Side-chain substitutions in a minibinder designed against a DUF1330 domain-containing protein

The site on this DUF1330 domain-containing protein from Pseudomonadota posed a problem of mixed chemistry. Its strands and neighbouring loops and helices placed nonpolar side chains beside charged ones, so a binder had to cover greasy surface without stranding polar groups away from water. The structures and outcomes described here were all computed, and none rested on an affinity measurement.

Target sequence: MVSAARIDAVPVCCIFDKGATSVNGPEVLVVVEVLEVRDQAAFDAYRAEARQQSSARGGMTLARESATFEGDAFGDLMVQRWPSEAIFRSWQESDEYRPLLERRRKAADLRLAVLPLS

Starting binder sequence: SRRRRLSRRERRRFRRLMRFLDRAIDRRRRALRESADGGLSPEERERYENALEGFRLLRRLLRRRFGAQ

The binder had two helices and began with Phe20, on the first, against target Glu65, Ser66, Ala67, Phe74 and Leu77, while the second lay along the target's strands. Each candidate was compared with the parent sequence, meaning the best design up to that point. Substitutions always refer to the binder.

The first candidate combined L57V and F66V, and the predicted effect was negative. On the second helix, binder Leu57 had rested on target Leu29 and Leu117, and binder Phe66 on target Ile15. Valine may have been too short to reach these surfaces, but the candidate could not be placed reliably, so its contacts were unknown. The parent sequence was kept.

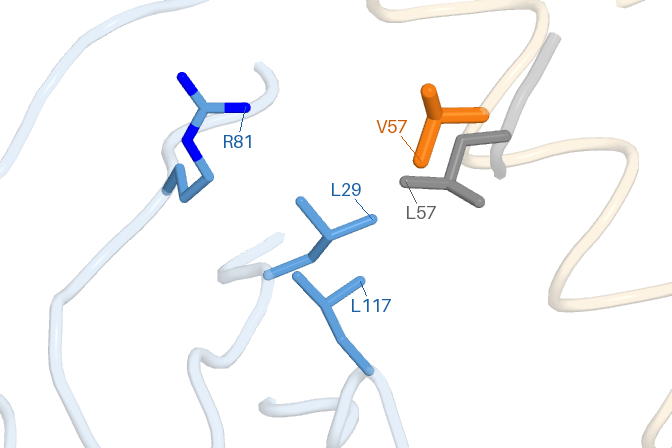
L57V is shown with target Leu29, Arg81 and Leu117, with the old side chain in gray, the new one in orange and target residues in blue. The close-ups each come from a single predicted structure, whose polar contacts are dashed; the text follows the consensus of the predictions, so the two can differ.

A24K with F66Y was predicted to be beneficial. Binder Lys24, on the first helix, kept the alanine's contact with target Glu65 and added a salt bridge to it. Binder Tyr66 still lay against target Ile15, now also met Phe16, and hydrogen-bonded to the backbone of Ile15, Phe16 and Asp17, as suits a ring carrying a hydroxyl. These gains apparently outweighed the loss of contacts from binder Phe20 and Arg27 to target Glu65, and from binder Arg28 to the backbone of target Arg64. The pair entered the parent sequence, though their separate contributions were unresolved.

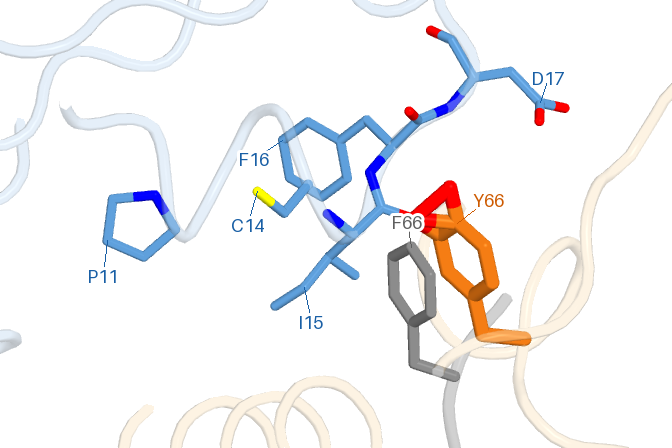
F66Y is shown with target Pro11, Cys14, Ile15, Phe16 and Asp17.

With G54I and R65L, the modelled interaction became much weaker. Binder Gly54, on the second helix, had grazed target Leu29, Leu62 and Val79, perhaps leaving no room for a branched side chain. Binder Arg65 had touched target Asp17 and donated a hydrogen bond to the backbone of Pro116, which a leucine side chain cannot do. No dependable arrangement emerged, and both substitutions were dropped.

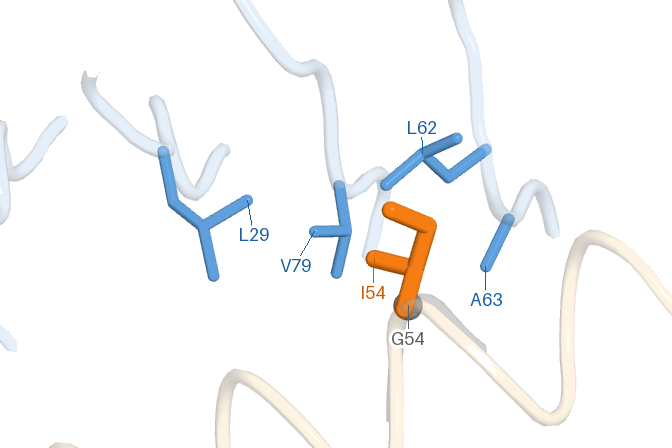
G54I is overlaid on the earlier design's pose beside target Leu29, Leu62, Ala63 and Val79.

R13K and R28Q together were predicted to be strongly deleterious and were not retained. Binder Arg13 had lain against target Pro11 and Phe74 and paired with Glu33, although close to the like charge of Arg111. Binder Arg28, further along the first helix, had formed a salt bridge with target Glu65. Lysine keeps the charge with less reach, whereas glutamine removes it. Either could have mattered, since the new binding geometry was uncertain.

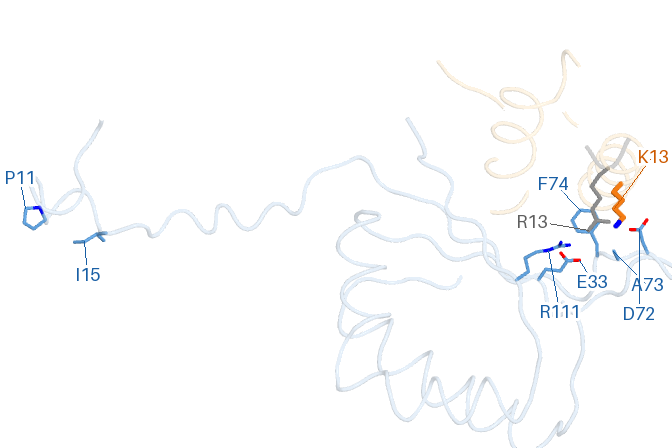
R13K is shown with target Pro11, Glu33, Phe74, Arg111 and nearby residues.

For E10A with A51L, the predicted effect was strongly negative. Binder Glu10, on the first helix, had touched target Cys14. Binder Ala51, on the second, had sat against target Ala63, close enough to the strand for a main-chain hydrogen bond with target Leu62. A leucine might have prevented so close an approach, although the model was too uncertain to show this. The candidate was discarded.

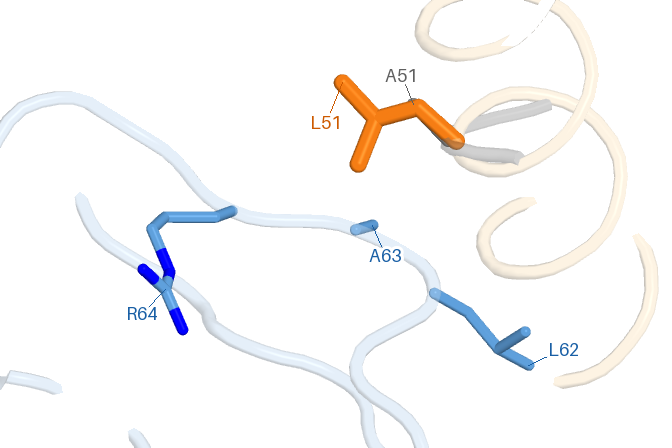
A51L is overlaid on the earlier design's pose beside target Leu62, Ala63 and Arg64.

The candidate carrying R3K and L57D gave a much weaker modelled interaction and was set aside. Binder Arg3, in the N-terminal loop, had made no persistent contact, whereas binder Leu57 had covered target Leu29. The cost of putting a carboxylate against that nonpolar side chain was the likelier explanation, but there was no trustworthy complex in which to check it.

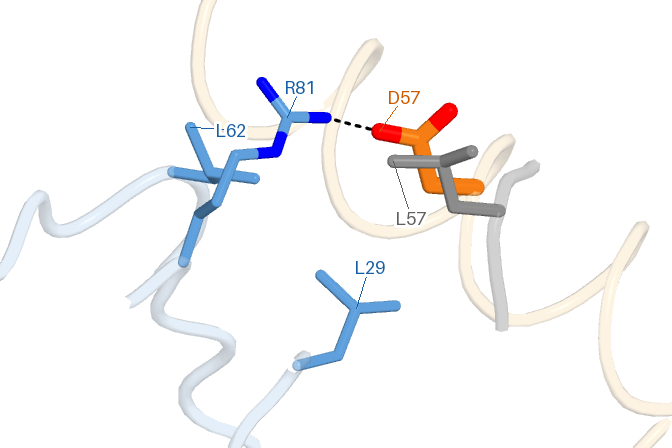
L57D is shown with target Leu29, Leu62 and Arg81.

Pairing R28E with L58W was predicted to be deleterious. The first replaced the binder's salt-bridging arginine with a charge expected to repel target Glu65. The second put a bulky indole on the second helix where leucine had fitted against target Val31. The candidate's position on the target was unresolved, and the parent sequence stood.

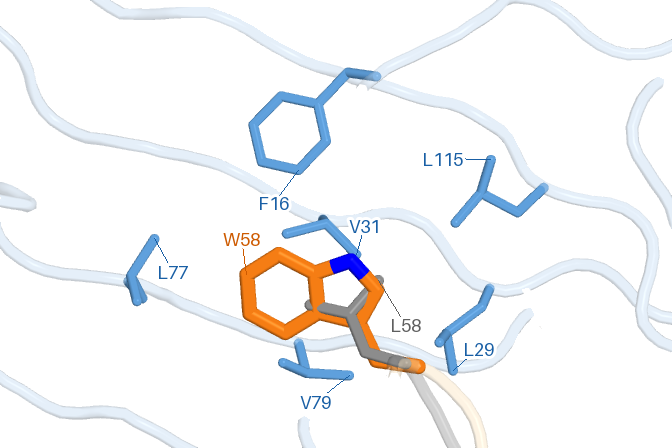
L58W is shown with target Phe16, Leu29, Val31, Leu77, Val79 and Leu115.

E10R and A51Q had a strongly negative predicted effect, and neither was kept. The charge was reversed at the binder position touching target Cys14, and the alanine beside target Leu62 and Ala63 was again enlarged. No reliable placement was found. Since both polar and nonpolar replacements of binder Ala51 had fared badly, size was a plausible cause, though binder Glu10 had changed each time too.

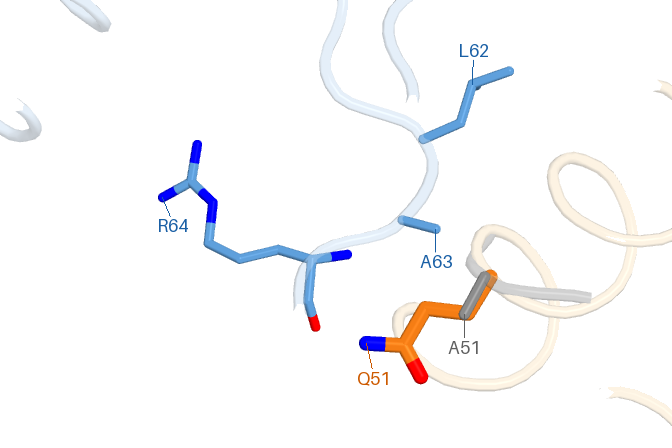
A51Q is overlaid on the earlier design's pose beside target Leu62, Ala63 and Arg64.

When F55G was combined with L61I, the modelled interaction weakened sharply. Binder Phe55 had covered target Ala63 and Val79, and binder Leu61 had nestled among target Leu29, Leu115 and Leu117. Glycine removes the side chain and tends to destabilize helices, while isoleucine branches closer to the backbone. Both could have disturbed the second helix, but the new contacts could not be established. The pair was rejected.

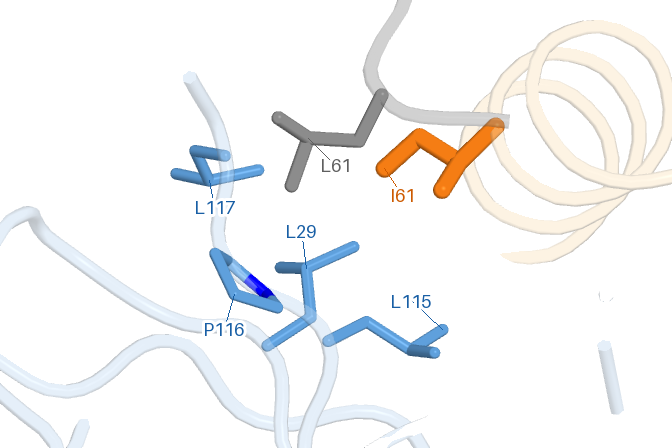
L61I is shown with target Leu29, Leu115, Pro116 and Leu117.

R16A with F55L was predicted to be strongly beneficial. On the first helix, binder Arg16 had only brushed target Phe74, whereas Ala16 sat against the ring. Binder Leu55 kept the contact with target Ala63 and exchanged Val79 for Glu65. Smaller, helix-favoring side chains may have let the binder settle more closely, even though binder Lys24 lost its salt bridge to target Glu65. Neither substitution could be credited alone, and both joined the parent sequence.

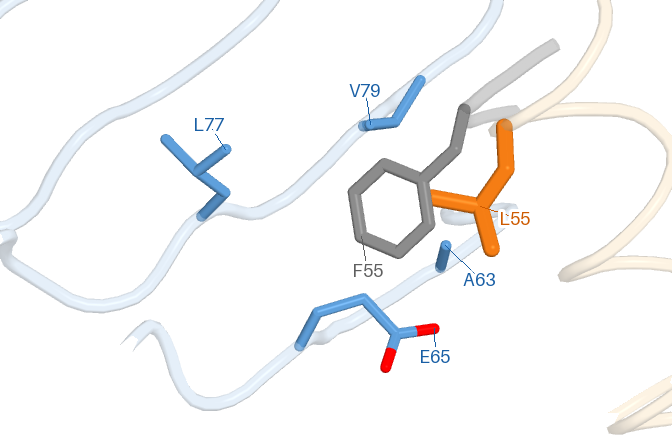
F55L is shown with target Ala63, Glu65, Leu77 and Val79.

The predicted effect of R13F with L62W was strongly negative. In the parent sequence, binder Arg13 had only marginal contact with target Phe74, as did binder Leu62, on the second helix, with target Leu115. Large rings may have crowded these positions, but such slight contacts did little to explain the result, and the candidate had no well-defined placement. It was not carried forward.

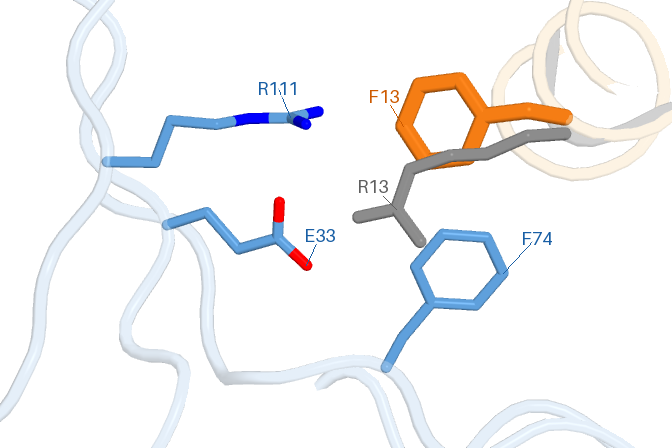
R13F is overlaid on the earlier design's pose beside target Glu33, Phe74 and Arg111.

R28W and A51L made the modelled interaction far weaker and were discarded. Tryptophan could not replace the salt bridge from binder Arg28 to target Glu65, and leucine again added bulk where the binder's main chain bonded to target Leu62. The geometry was uncertain, but the outcome was consistent with a need for a small residue at binder position 51.

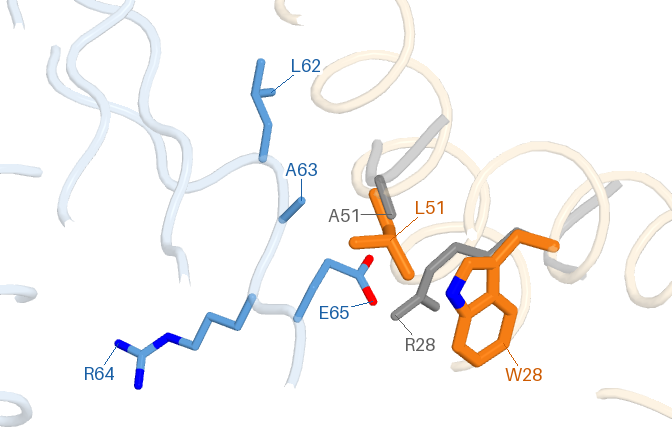
A51L and R28W are overlaid on the earlier design's pose beside target Leu62, Ala63, Arg64 and Glu65.

A candidate with F20L and L57F was predicted to be highly deleterious. Binder Phe20 had spanned target Glu65, Ser66, Ala67 and Leu77, and binder Leu57 had met target Leu29. Both positions stayed nonpolar, which suggested that shape mattered as well as hydrophobicity. The modelling did not settle on a complex, and the parent sequence was retained.

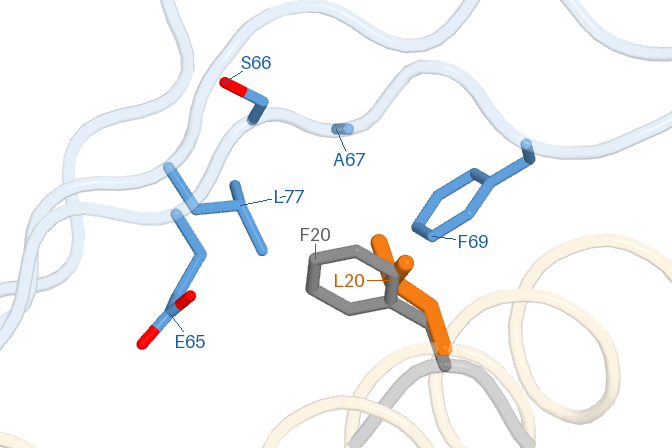
F20L is overlaid on the earlier design's pose beside target Glu65, Ser66, Ala67, Phe69 and Leu77.

For L55I together with L57F, the predicted effect was strongly negative, so neither was adopted. Binder Leu55 had lain against target Ala63 and Glu65, where isoleucine's different branching may have fitted poorly. The ring facing target Leu29 could equally have been responsible, having also appeared in the preceding candidate. No credible arrangement was available to distinguish them.

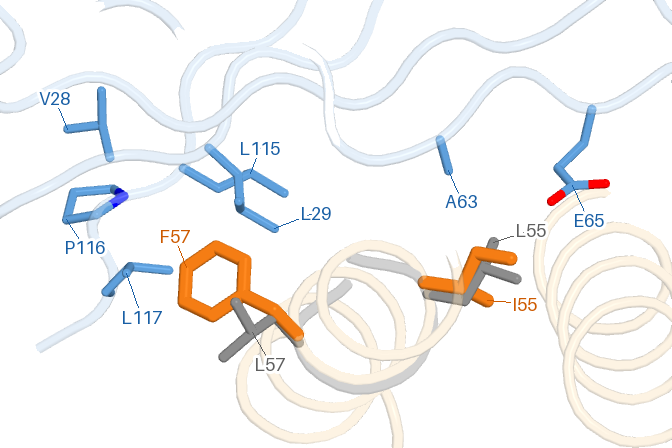
L57F and L55I are overlaid on the earlier design's pose beside target Leu29, Ala63, Glu65, Leu117 and nearby residues.

Introducing F20H and L58F left the modelled interaction much weaker. Histidine offered a smaller, more polar ring to the patch around target Ala67 and Leu77. Phenylalanine, like tryptophan earlier, may have been too bulky for the place of binder Leu58 against target Val31. The candidate could not be positioned with any certainty and was dropped.

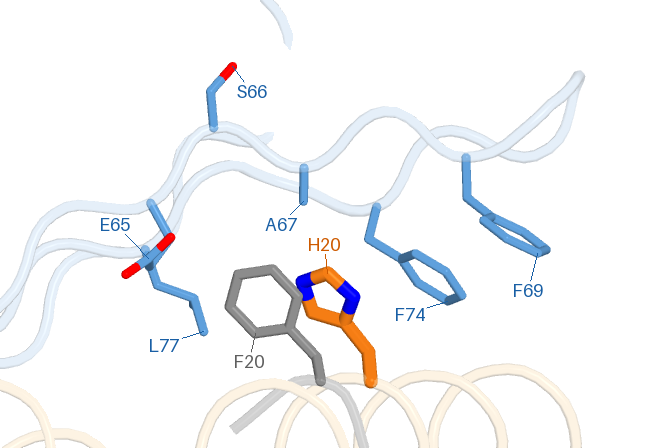
F20H is shown with target Glu65, Ser66, Ala67, Phe69, Phe74 and Leu77.

F14Y with L17F, both on the first helix, had a positive predicted effect. Binder Phe14 had lacked a stable contact, and Tyr14 only skimmed target Pro11. Binder Leu17 had scarcely reached target Leu77, but Phe17 engaged target Val12, Phe74 and Leu77. Binder Phe20 also gained contact with target Glu70, and binder Leu58 with target Leu77. Better filling of this nonpolar patch was the likely explanation, although L17F was not tested alone. Both substitutions passed into the parent sequence.

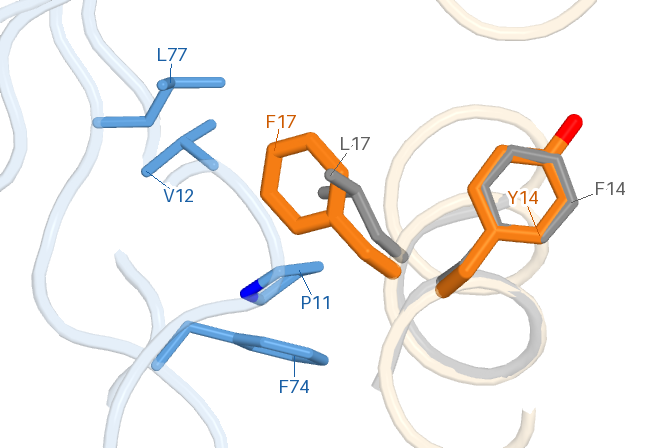
L17F and F14Y are shown with target Pro11, Val12, Phe74 and Leu77, with the old binder overlaid on the new pose.

S1P and R28H were predicted to be strongly deleterious and were not kept. Neither serine nor proline at the binder's N-terminus made lasting contact with the target. Binder His28 hydrogen-bonded to target Glu65 in place of the arginine's salt bridge, and binder Leu58 lost its contact with target Leu77. Histidine is shorter and mostly uncharged, so the missing ion pair probably contributed.

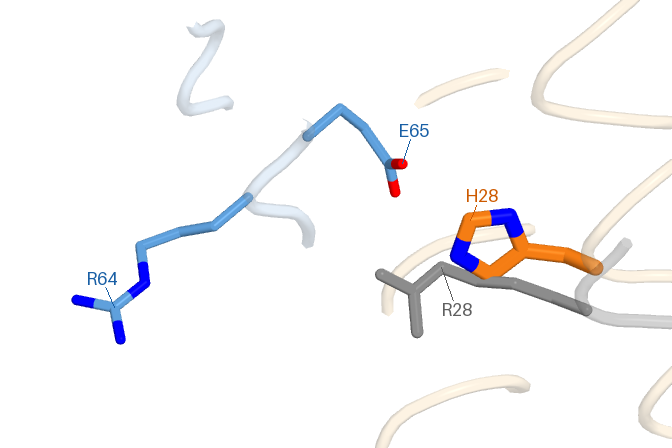
R28H is shown with target Arg64 and Glu65.

With F20L and R28E, the modelled interaction was far weaker. Binder Phe20 had by then contacted target Ser66, Ala67, Glu70, Phe74 and Leu77, a surface that leucine was unlikely to cover, and glutamate again put a like charge opposite target Glu65. The binding mode was unresolved, and the parent sequence remained unchanged.

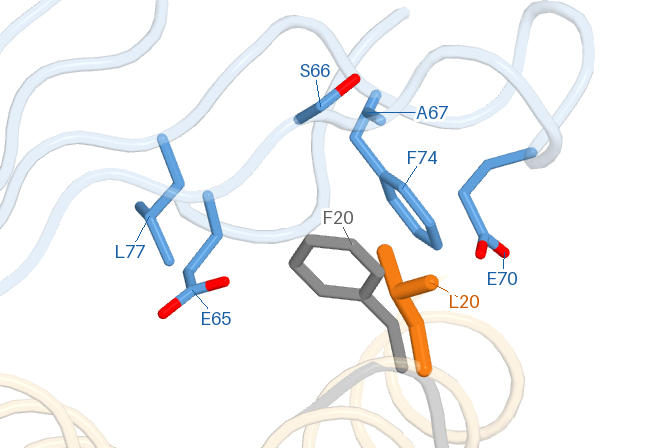
F20L is overlaid on the earlier design's pose beside target Glu65, Ser66, Ala67, Glu70, Phe74 and Leu77.

The best design overall therefore carried F14Y, R16A, L17F, A24K, F55L and F66Y. Its interface was modelled with confidence, and its predicted interaction was much stronger than that of the starting binder.

Final binder sequence: SRRRRLSRRERRRYRAFMRFLDRKIDRRRRALRESADGGLSPEERERYENALEGLRLLRRLLRRRYGAQ

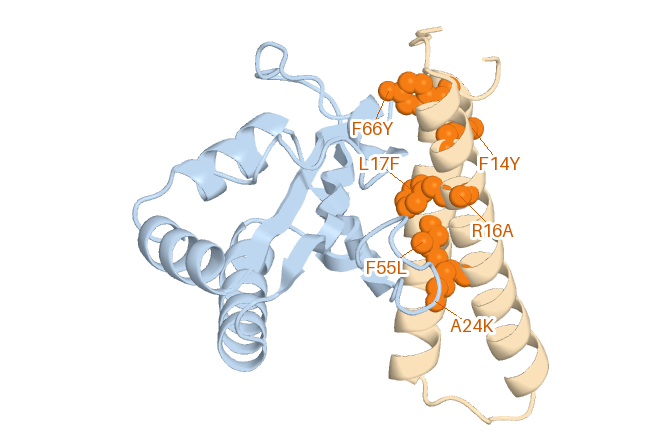
The whole final complex is shown with the target in pale blue, the binder in pale orange and the side chains that differ from the start as orange spheres.

Because substitutions came in pairs, the preferences at individual positions remained inferences. On the binder's first helix, the predictions favored aromatic Phe17 and Phe20 over target Phe74 and Leu77, with a small Ala16 alongside. On the second, they favored Ala51 and Gly54 where the helix approached the strands, and leucines at positions 55, 57, 58 and 61 against target Ala63, Leu29, Val31 and Leu115, respectively. Binder Tyr66 supplied both a ring for target Ile15 and hydrogen bonding to the nearby backbone.

Around this core, the predictions favored complementary charge, most consistently binder Arg28 opposite target Glu65, with binder Lys24 nearby. The final model also paired binder Arg23, Glu53 and Arg65 with target Glu70, Arg81 and Asp17, respectively. The changes to avoid, as far as the predictions went, were added bulk at binder positions 51 and 54, rings at 57 or 58, a shorter or acidic side chain at 57, glycine or isoleucine at 55, a smaller side chain at 20, and loss of the positive charge at 28.